The inhibitor I9 domain-containing protein from Bacillales presents a chemically mixed site, where aromatic and aliphatic side chains lie among lysines, carboxylates and polar loops. A binder has to cover the nonpolar surface while leaving the charged and polar groups either a partner or access to water.

Target sequence: MQSQIYIDPKIDIASDEYIGIIIEFKIKPAKTAVATCISNLTIEQAKQQVETSHQTFQMELKQLEESLIEYFIINTYKDSFNGVSMRLKGNTVQRLLLSTVIKAIYKTDEMNLPKKPGDTRY

The starting design is a 64-residue minibinder that meets this site with two helices.

Starting sequence: AKFSPNRFFRRMDRAYDKTLKKAMKEGTEEAYKEVVQLYEKYIALFRRRLAQANEEAEAEAAAD

Co-folded model of the target and the binder:
């Protein structure tokens, strides 16, 4: 069945340039998940659901690695936002549409490429 | 100046902690609904601020 992942239209999916993105996962952060019900969900159980989102995403990233696609995880968010920030080439963003955990992908300008060790030419 | 997603999320974290502590102390369904409403408000605001920042960056690049 087709996934309904939102992709920020500002992302140039044809670009060979590295871009920064912020990925929002489907599972709500633990504090919000506990507050939405009504459920018997404890804060620790909700945190485990957040952890599972990240573990599943790591398994999905291995598929990118198998295709020799370079990416950089910049930040991991688990508290008030459930997701990650990363850098990758714009033309590889479409590969993320196969994800089972991604809700939305947003473009951001703040994420810089990691420097090589010892490189000061910036 | 420039919109920072990381700074935004830190602000969001602080507001969450305050509101969730209040809800846990009161223990009412309505207090927990406030936590959910706060999350939805911040996510909507995040989306708006990020889109504005991207538009401003494009406008500045075009002007240079």
């Amino acid at each position: 069945m087709q996934s309904q992942i939102y992709i920020d239209p500002k992302i140039d999916i044809a670009s060979d340039e590295y871009i920064g993105i912020i990925i929002e996962f489907k599972i709500k952060p633990a504090k919000t998940a506990v507050a939405t019900c009504i459920s018997n969900l404890t804060i620790e159980q909700a945190k485990q659901q957040v952890e599972t989102s990240h573990q599943t995403f790591q398994m999905e990233l291995k598929q990118l690695e198998e295709s020799l696609i370079e990416y950089f995880i910049i930040n991991t968010y688990k508290d008030s936002f459930n997701g990650v920030s990363m850098r990758l080439k714009g033309n590889t963003v479409q590969r993320l549409l196969l994800s089972t955990v991604i809700k939305a992908i947003y473009k951001t300008d703040e994420m810089n490429l990691p420097k090589k060790p010892g490189d000061t030419r910036y | 100046a420039k919109f920072s997603p990381n700074r935004f999320f830190r602000r969001m974290d602080r507001a969450y902690d305050k509101t969730l502590k209040k809800a846990m102390k009161e223990g009412t369904e309505e207090a927990y609904k406030e936590v959910v409403q706060l999350y939805e408000k911040y996510i909507a605001l995040f989306r708006r601020r990020l889109a504005q920042a991207n538009e401003e960056a494009e406008a500045e690049a075009a002007a240079d």

Each candidate is made from the working design, the best one so far, and compared with it. All structures and binding effects here are computed, and only experiments could confirm them.

## Candidate 1: Phe9

Glutamate in place of Phe9 gives a large predicted loss. The original ring, on helix 1, rests against the target's Tyr77 and Phe81, and the mutant has no reliable bound arrangement. A carboxylate probably suits these aromatic neighbours poorly, because it must shed water without gaining a countercharge.

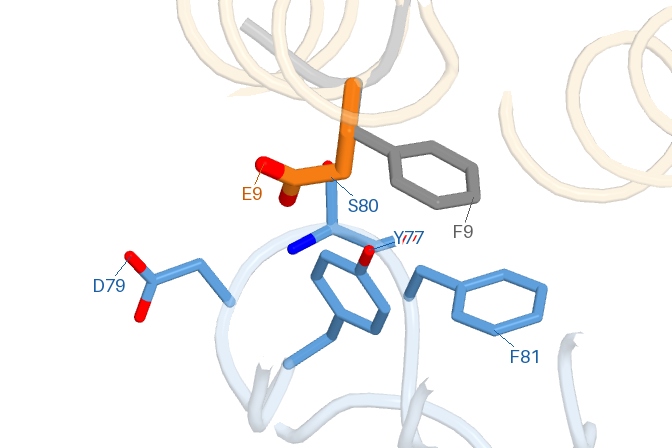
Glutamate (orange) in place of Phe9 (gray), laid onto the earlier pose, with target Tyr77, Asp79, Ser80 and Phe81 in blue. Dashes in these pictures mark polar contacts in a single prediction; the text counts only contacts that most of the models share.

## Candidate 2: Phe3

With lysine in place of Phe3, predicted affinity is far lower, and the binder's placement becomes uncertain. This loop residue has no lasting contact with the target, so the contacts do not explain the loss.

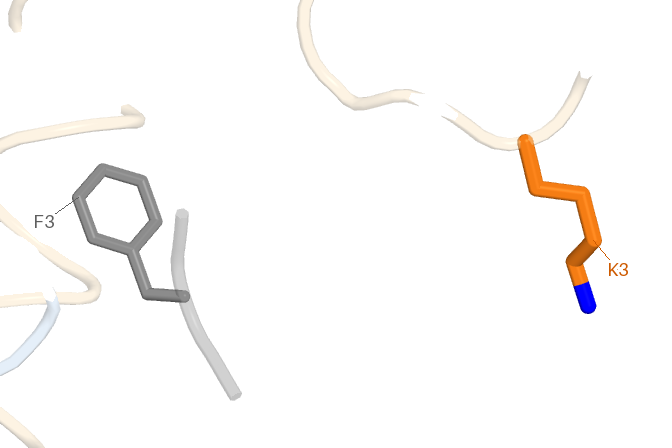
Lysine in place of Phe3, laid onto the earlier pose, with no target residue near enough to draw.

## Candidate 3: Pro5 and Phe46

Arginine in place of Pro5, with tyrosine in place of Phe46, is predicted to bind much worse. The original residues reach the target's Ile22 from different helices, and Phe46 also touches target Tyr106. No dependable complex emerges. Added polarity around Ile22 may be costly, but either mutation could be responsible.

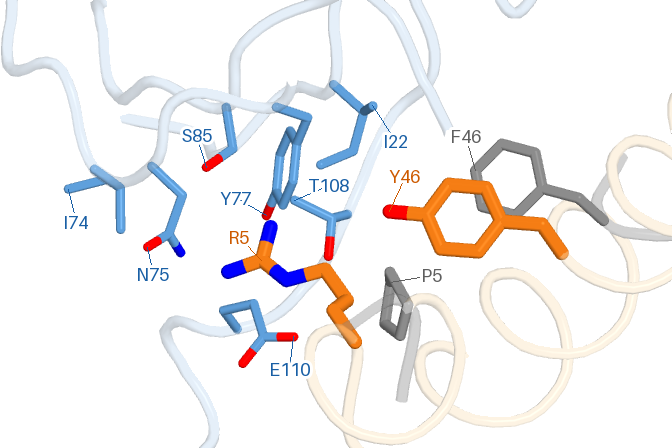
Arginine in place of Pro5 and tyrosine in place of Phe46, with target residues including Ile22, Tyr77 and Glu110.

## Candidate 4: Ser4 and Arg47

The predicted effect of threonine in place of Ser4 and aspartate in place of Arg47 is negative. Ser4, in a loop, has no steady partner, whereas Arg47 on helix 2 forms a salt bridge with target Glu24 and both packs against and hydrogen-bonds to target Tyr106. Aspartate could repel Glu24, although the new geometry is uncertain and neither mutation is tested alone.

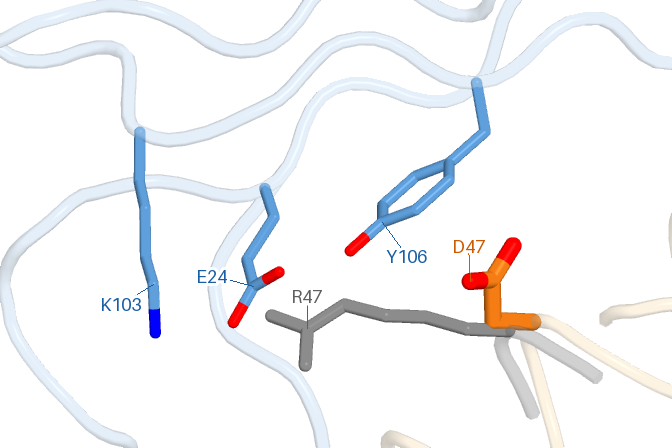
Aspartate in place of Arg47, with target Glu24, Lys103 and Tyr106.

## Candidate 5: Tyr39

Glutamate in place of Tyr39 leaves predicted affinity about the same. The helix 2 tyrosine lies against target Lys28, Pro29 and Thr32. Glutamate keeps the Thr32 contact and forms a salt bridge with Lys28, perhaps offsetting the reduced packing and a lost hydrogen bond from binder Tyr16 to Thr32.

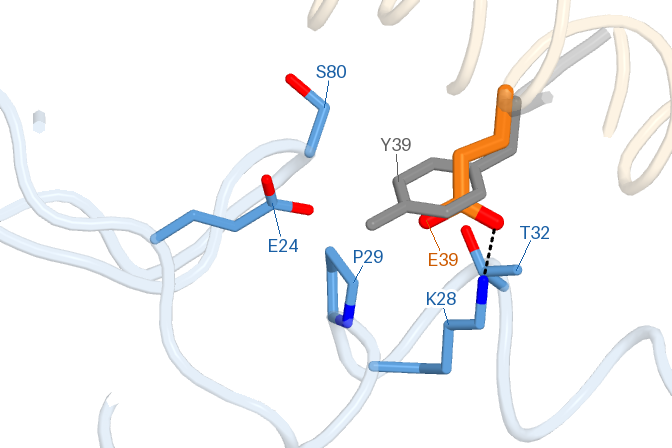
Glutamate in place of Tyr39, with target Lys28, Pro29 and Thr32.

## Candidate 6: Ala1 and Ile43

Serine in place of Ala1 and methionine in place of Ile43 bring a predicted gain, and both enter the working design. Position 1 has no steady target contact in either form, while position 43 on helix 2 still touches target Phe81. Flexible, unbranched methionine may fit that ring better, but the gain can be assigned only to the pair.

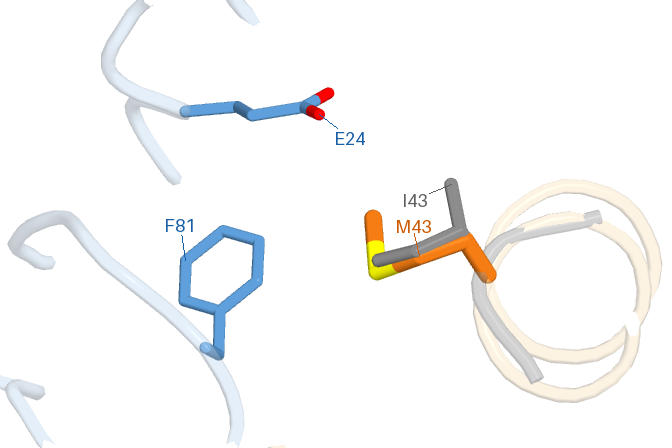
Methionine in place of Ile43, with target Glu24 and Phe81.

## Candidate 7: Tyr39 and Leu50

With phenylalanine in place of both Tyr39 and Leu50, the candidate is expected to be a much weaker binder. It cannot be placed reliably on the target. Leu50 on helix 2 fits against target Tyr106 and Thr108, where a rigid ring may be too bulky, though a cost from removing the binder's Tyr39 hydroxyl cannot be excluded.

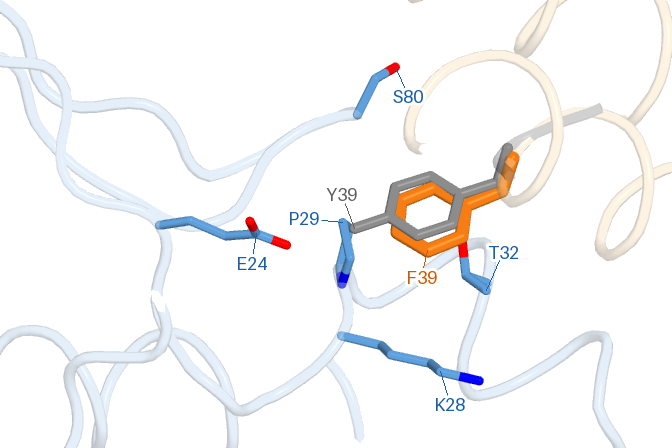
Phenylalanine in place of Tyr39, with target Lys28, Pro29 and Thr32.

## Candidate 8: Phe9 and Ala57

Arginine in place of Phe9 and isoleucine in place of Ala57 have a strongly negative predicted effect, leaving the binding mode unresolved. Ala57 on helix 2 only grazes target Asp109. Losing the ring beside target Tyr77 and Phe81 is the likelier cause, consistent with candidate 1.

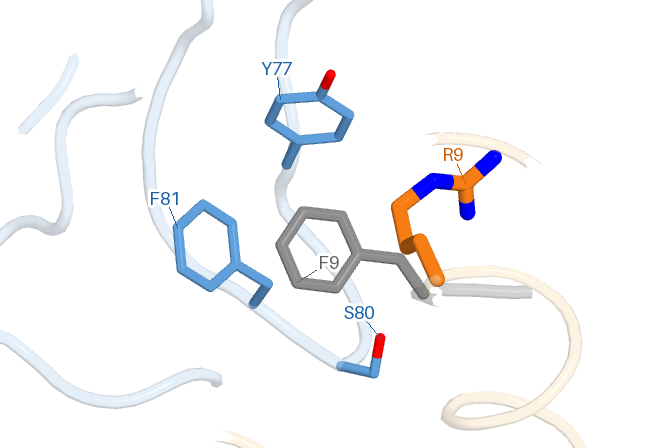
Arginine in place of Phe9, with target Tyr77, Ser80 and Phe81.

## Candidate 9: Tyr39 and Glu58

Phenylalanine in place of Tyr39, with arginine in place of Glu58, lowers predicted affinity. The ring still meets target Pro29 and Thr32 but leaves Lys28. Farther along helix 2, arginine turns a salt bridge with target Lys10 into a meeting of positive charges. That repulsion may contribute, even though binder Glu55 now pairs with the lysine.

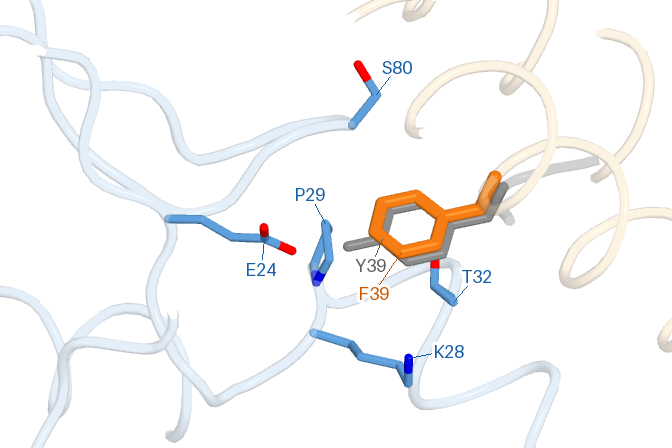
Phenylalanine in place of Tyr39, shown with target Glu24, Lys28, Pro29, Thr32 and Ser80.

## Candidate 10: Asn6 and Asn54

The candidate with aspartate in place of Asn6 and glutamine in place of Asn54 is predicted to bind worse. Aspartate on helix 1 keeps a hydrogen bond to target Tyr77 and adds one to target Asn75. Glutamine on helix 2 retains the bond to the target's Lys107 backbone and packs against that residue and target Lys10. These richer contacts leave the loss unexplained.

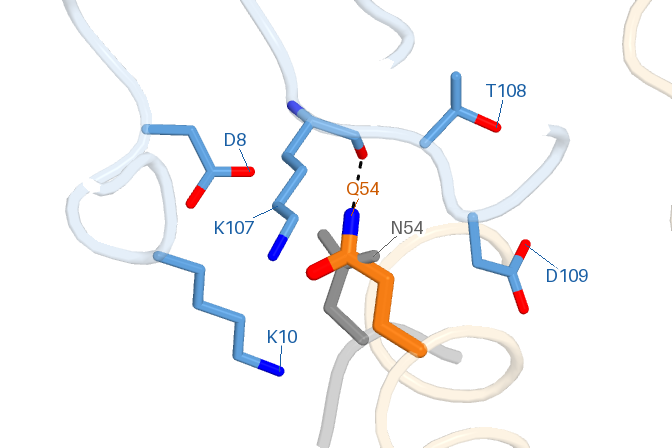
Glutamine in place of Asn54, with target Lys10, Lys107 and Thr108.

## Candidate 11: Phe46

Valine in place of Phe46 produces a large predicted loss, with no convincing bound structure. The short, branched side chain probably cannot span target Ile22 and Tyr106 as the ring does, suggesting that hydrophobicity alone is insufficient here.

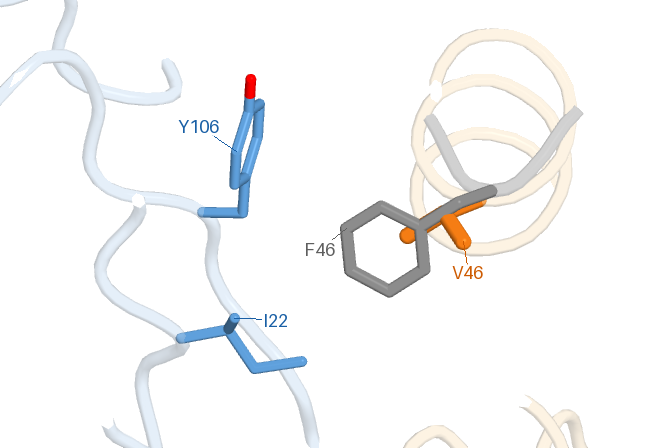
Valine in place of Phe46, with target Ile22 and Tyr106.

## Candidate 12: Tyr39

Histidine in place of Tyr39 is predicted to bind about as well. The smaller ring preserves packing on target Pro29 and Thr32. Binder Glu40 loses its salt bridge with target Lys28, while binder Asp13 and Tyr16 gain contacts with target Ser80, changes that may balance.

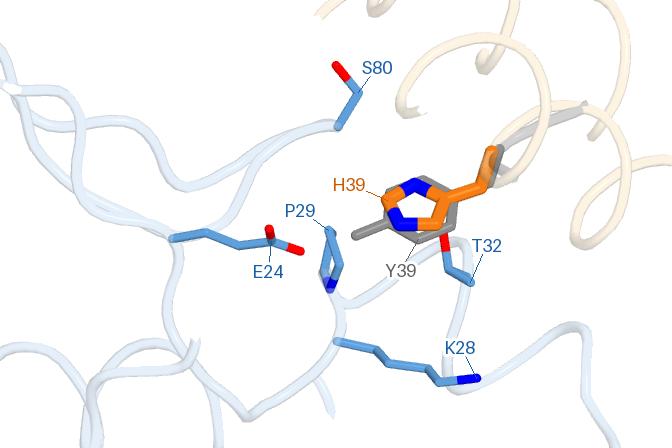
Histidine in place of Tyr39, with target Lys28, Pro29, Thr32 and Ser80.

## Candidate 13: Asn54

With lysine in place of Asn54, predicted affinity is much lower, and no trustworthy pose remains. The asparagine amide hydrogen-bonds to the backbone of target Lys107. A longer, positive side chain probably fits that geometry poorly and may be repelled by the target's nearby lysines.

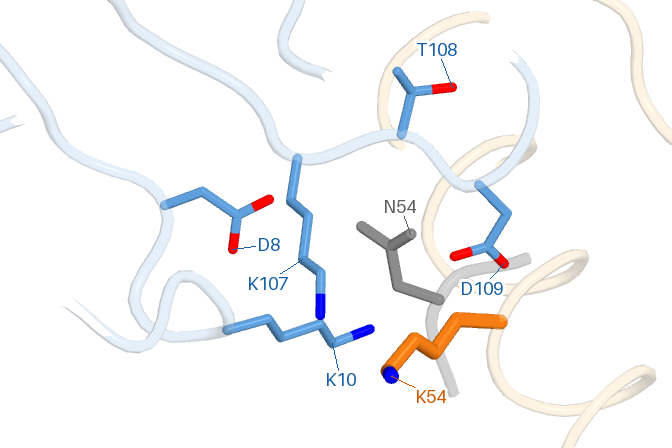
Lysine in place of Asn54, with target Asp8, Lys10 and Lys107.

## Candidate 14: Val36

The predicted effect of glutamate in place of Val36 is roughly neutral. This helix 2 position trades packing on target Ala35 for contact with target Thr36 and a salt bridge with target Lys28. The ion pair may only repay the cost of displacing water and giving up the old contact.

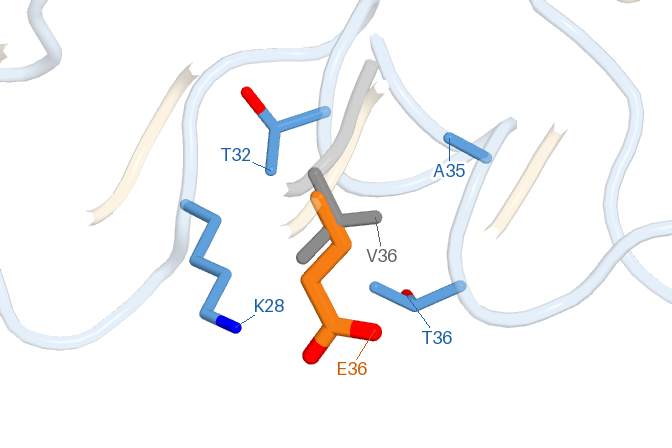
Glutamate in place of Val36, with target Lys28, Ala35 and Thr36.

## Candidate 15: Asn6

Tryptophan in place of Asn6 is expected to make a stronger binder, and it joins the working design. Packing against target Tyr77 replaces a hydrogen bond to it, so the broad indole plausibly makes better use of that aromatic surface. Hydrogen bonds also appear from binder Ser4 to target Glu110 and from the binder's Asp13 backbone to target Ser80.

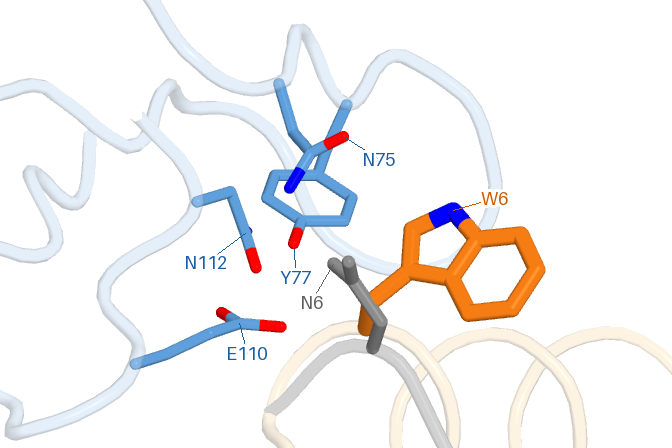
Tryptophan in place of Asn6, with target Asn75, Tyr77 and Glu110.

## Candidate 16: Tyr16

Leucine in place of Tyr16 gives higher predicted affinity and is carried forward. The helix 1 tyrosine touches target Lys31 and Ser80, whereas leucine keeps only Ser80. Binder Asp17 now packs on Lys31 and escapes the like charge of target Asp79, although binder Ser4 loses its new hydrogen bond. The smaller side chain may let its neighbours settle more favorably.

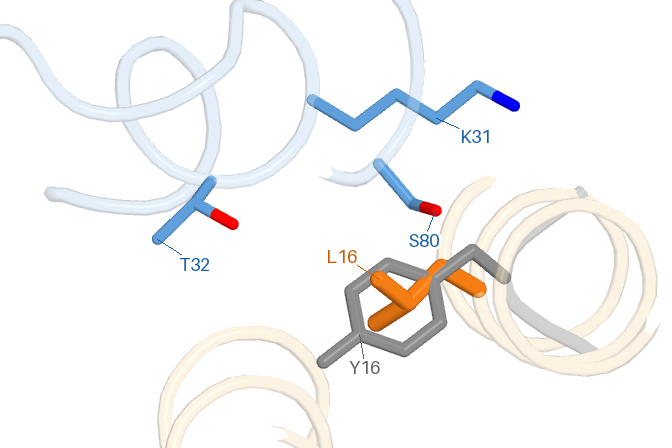
Leucine in place of Tyr16, with target Lys31, Thr32 and Ser80.

## Candidate 17: Glu58

Leucine in place of Glu58 makes little predicted difference and is not retained. The salt bridge with target Lys10 disappears, and leucine finds no steady partner. That bridge therefore seems to contribute little, as is common for ion pairs exposed to water.

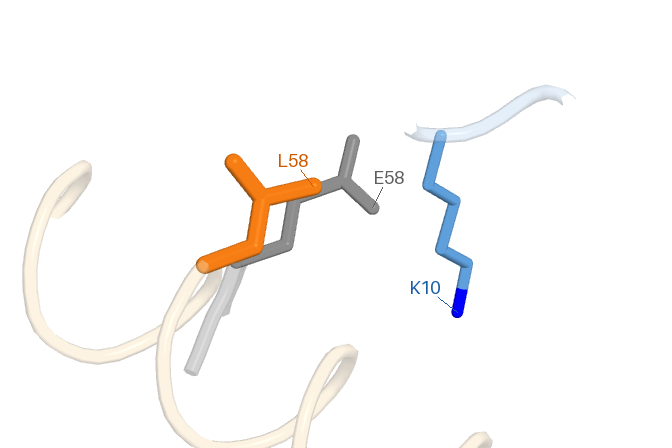
Leucine in place of Glu58, with target Lys10.

## Candidate 18: Phe9 and Met43

Leucine in place of both Phe9 and Met43 brings a large predicted loss. Both leucines still touch target Phe81, and Leu9 reaches target Tyr77, but its backbone no longer hydrogen-bonds to target Ser80. Binder Phe46 shifts from target Tyr106 to Phe81, and binder Leu50 leaves target Thr108. The pair appears to disturb how the helices sit.

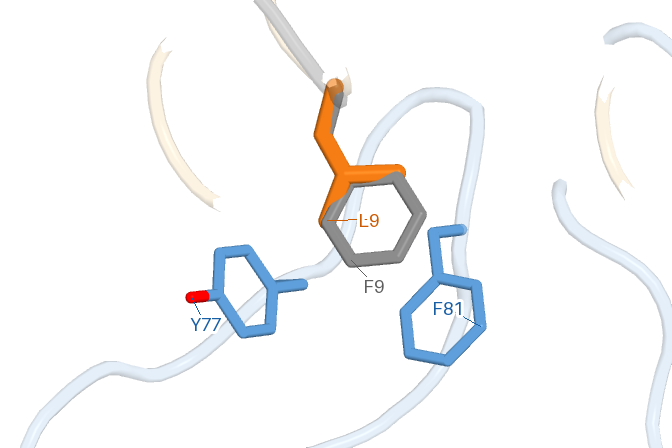
Leucine in place of Phe9, with target Tyr77 and Phe81.

## Candidate 19: Phe9 and Tyr32

With leucine in place of both Phe9 and Tyr32, the candidate is predicted to bind far worse. Position 32 on helix 2 keeps its contact with target Ala35. Again, position 9 loses its backbone bond to target Ser80 and binder Phe46 leaves target Tyr106. The recurrence points toward Leu9, though that mutation is never tested alone.

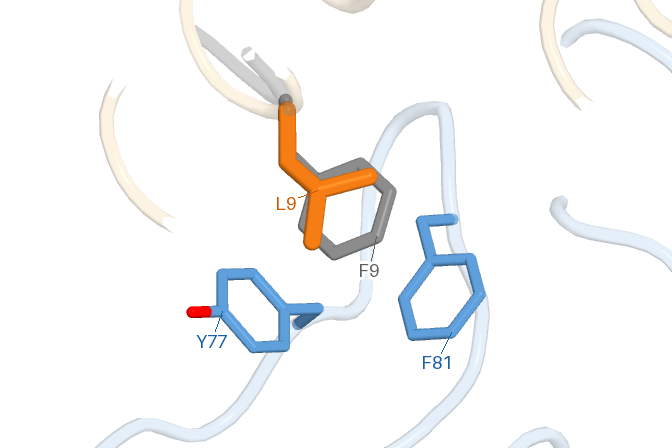
Leucine in place of Phe9, beside the target's Tyr77 and Phe81.

## What the site favors

Candidate 16 is the best overall and is predicted to bind far better than the starting design. It carries Ser1, Trp6, Leu16 and Met43.

Final sequence: SKFSPWRFFRRMDRALDKTLKKAMKEGTEEAYKEVVQLYEKYMALFRRRLAQANEEAEAEAAAD

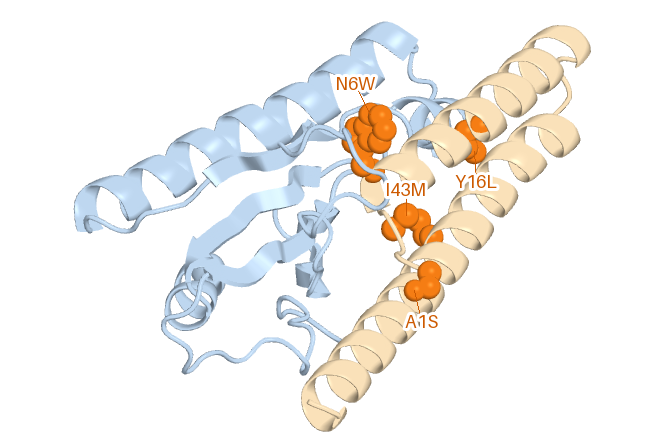
The final complex, with the target pale blue, the binder pale orange and side chains that differ from the start as orange spheres.

The predictions favor a well-fitted nonpolar centre. The binder's Trp6, Phe9 and Met43 together cover target Tyr77 and Phe81, while its Phe46 spans target Ile22 and Tyr106. Leucine is preferred to tyrosine at binder position 16, and Asn54 supplies a short, neutral amide for the target's Lys107 backbone. The binder's Pro5, Arg47 and Leu50 also seem worth keeping, though their evidence, like that for Met43, comes from paired mutations. Its Phe3 matters for reasons the contacts do not reveal.

Binder positions 36, 39 and 58 accept some changes, and adding or removing a salt bridge there need not alter predicted affinity. The predictions argue against charge or loss of the ring at position 9, a small side chain at 46 and lysine at 3 or 54. More tentatively, they disfavor charge reversals opposite the target's Glu24 and Lys10.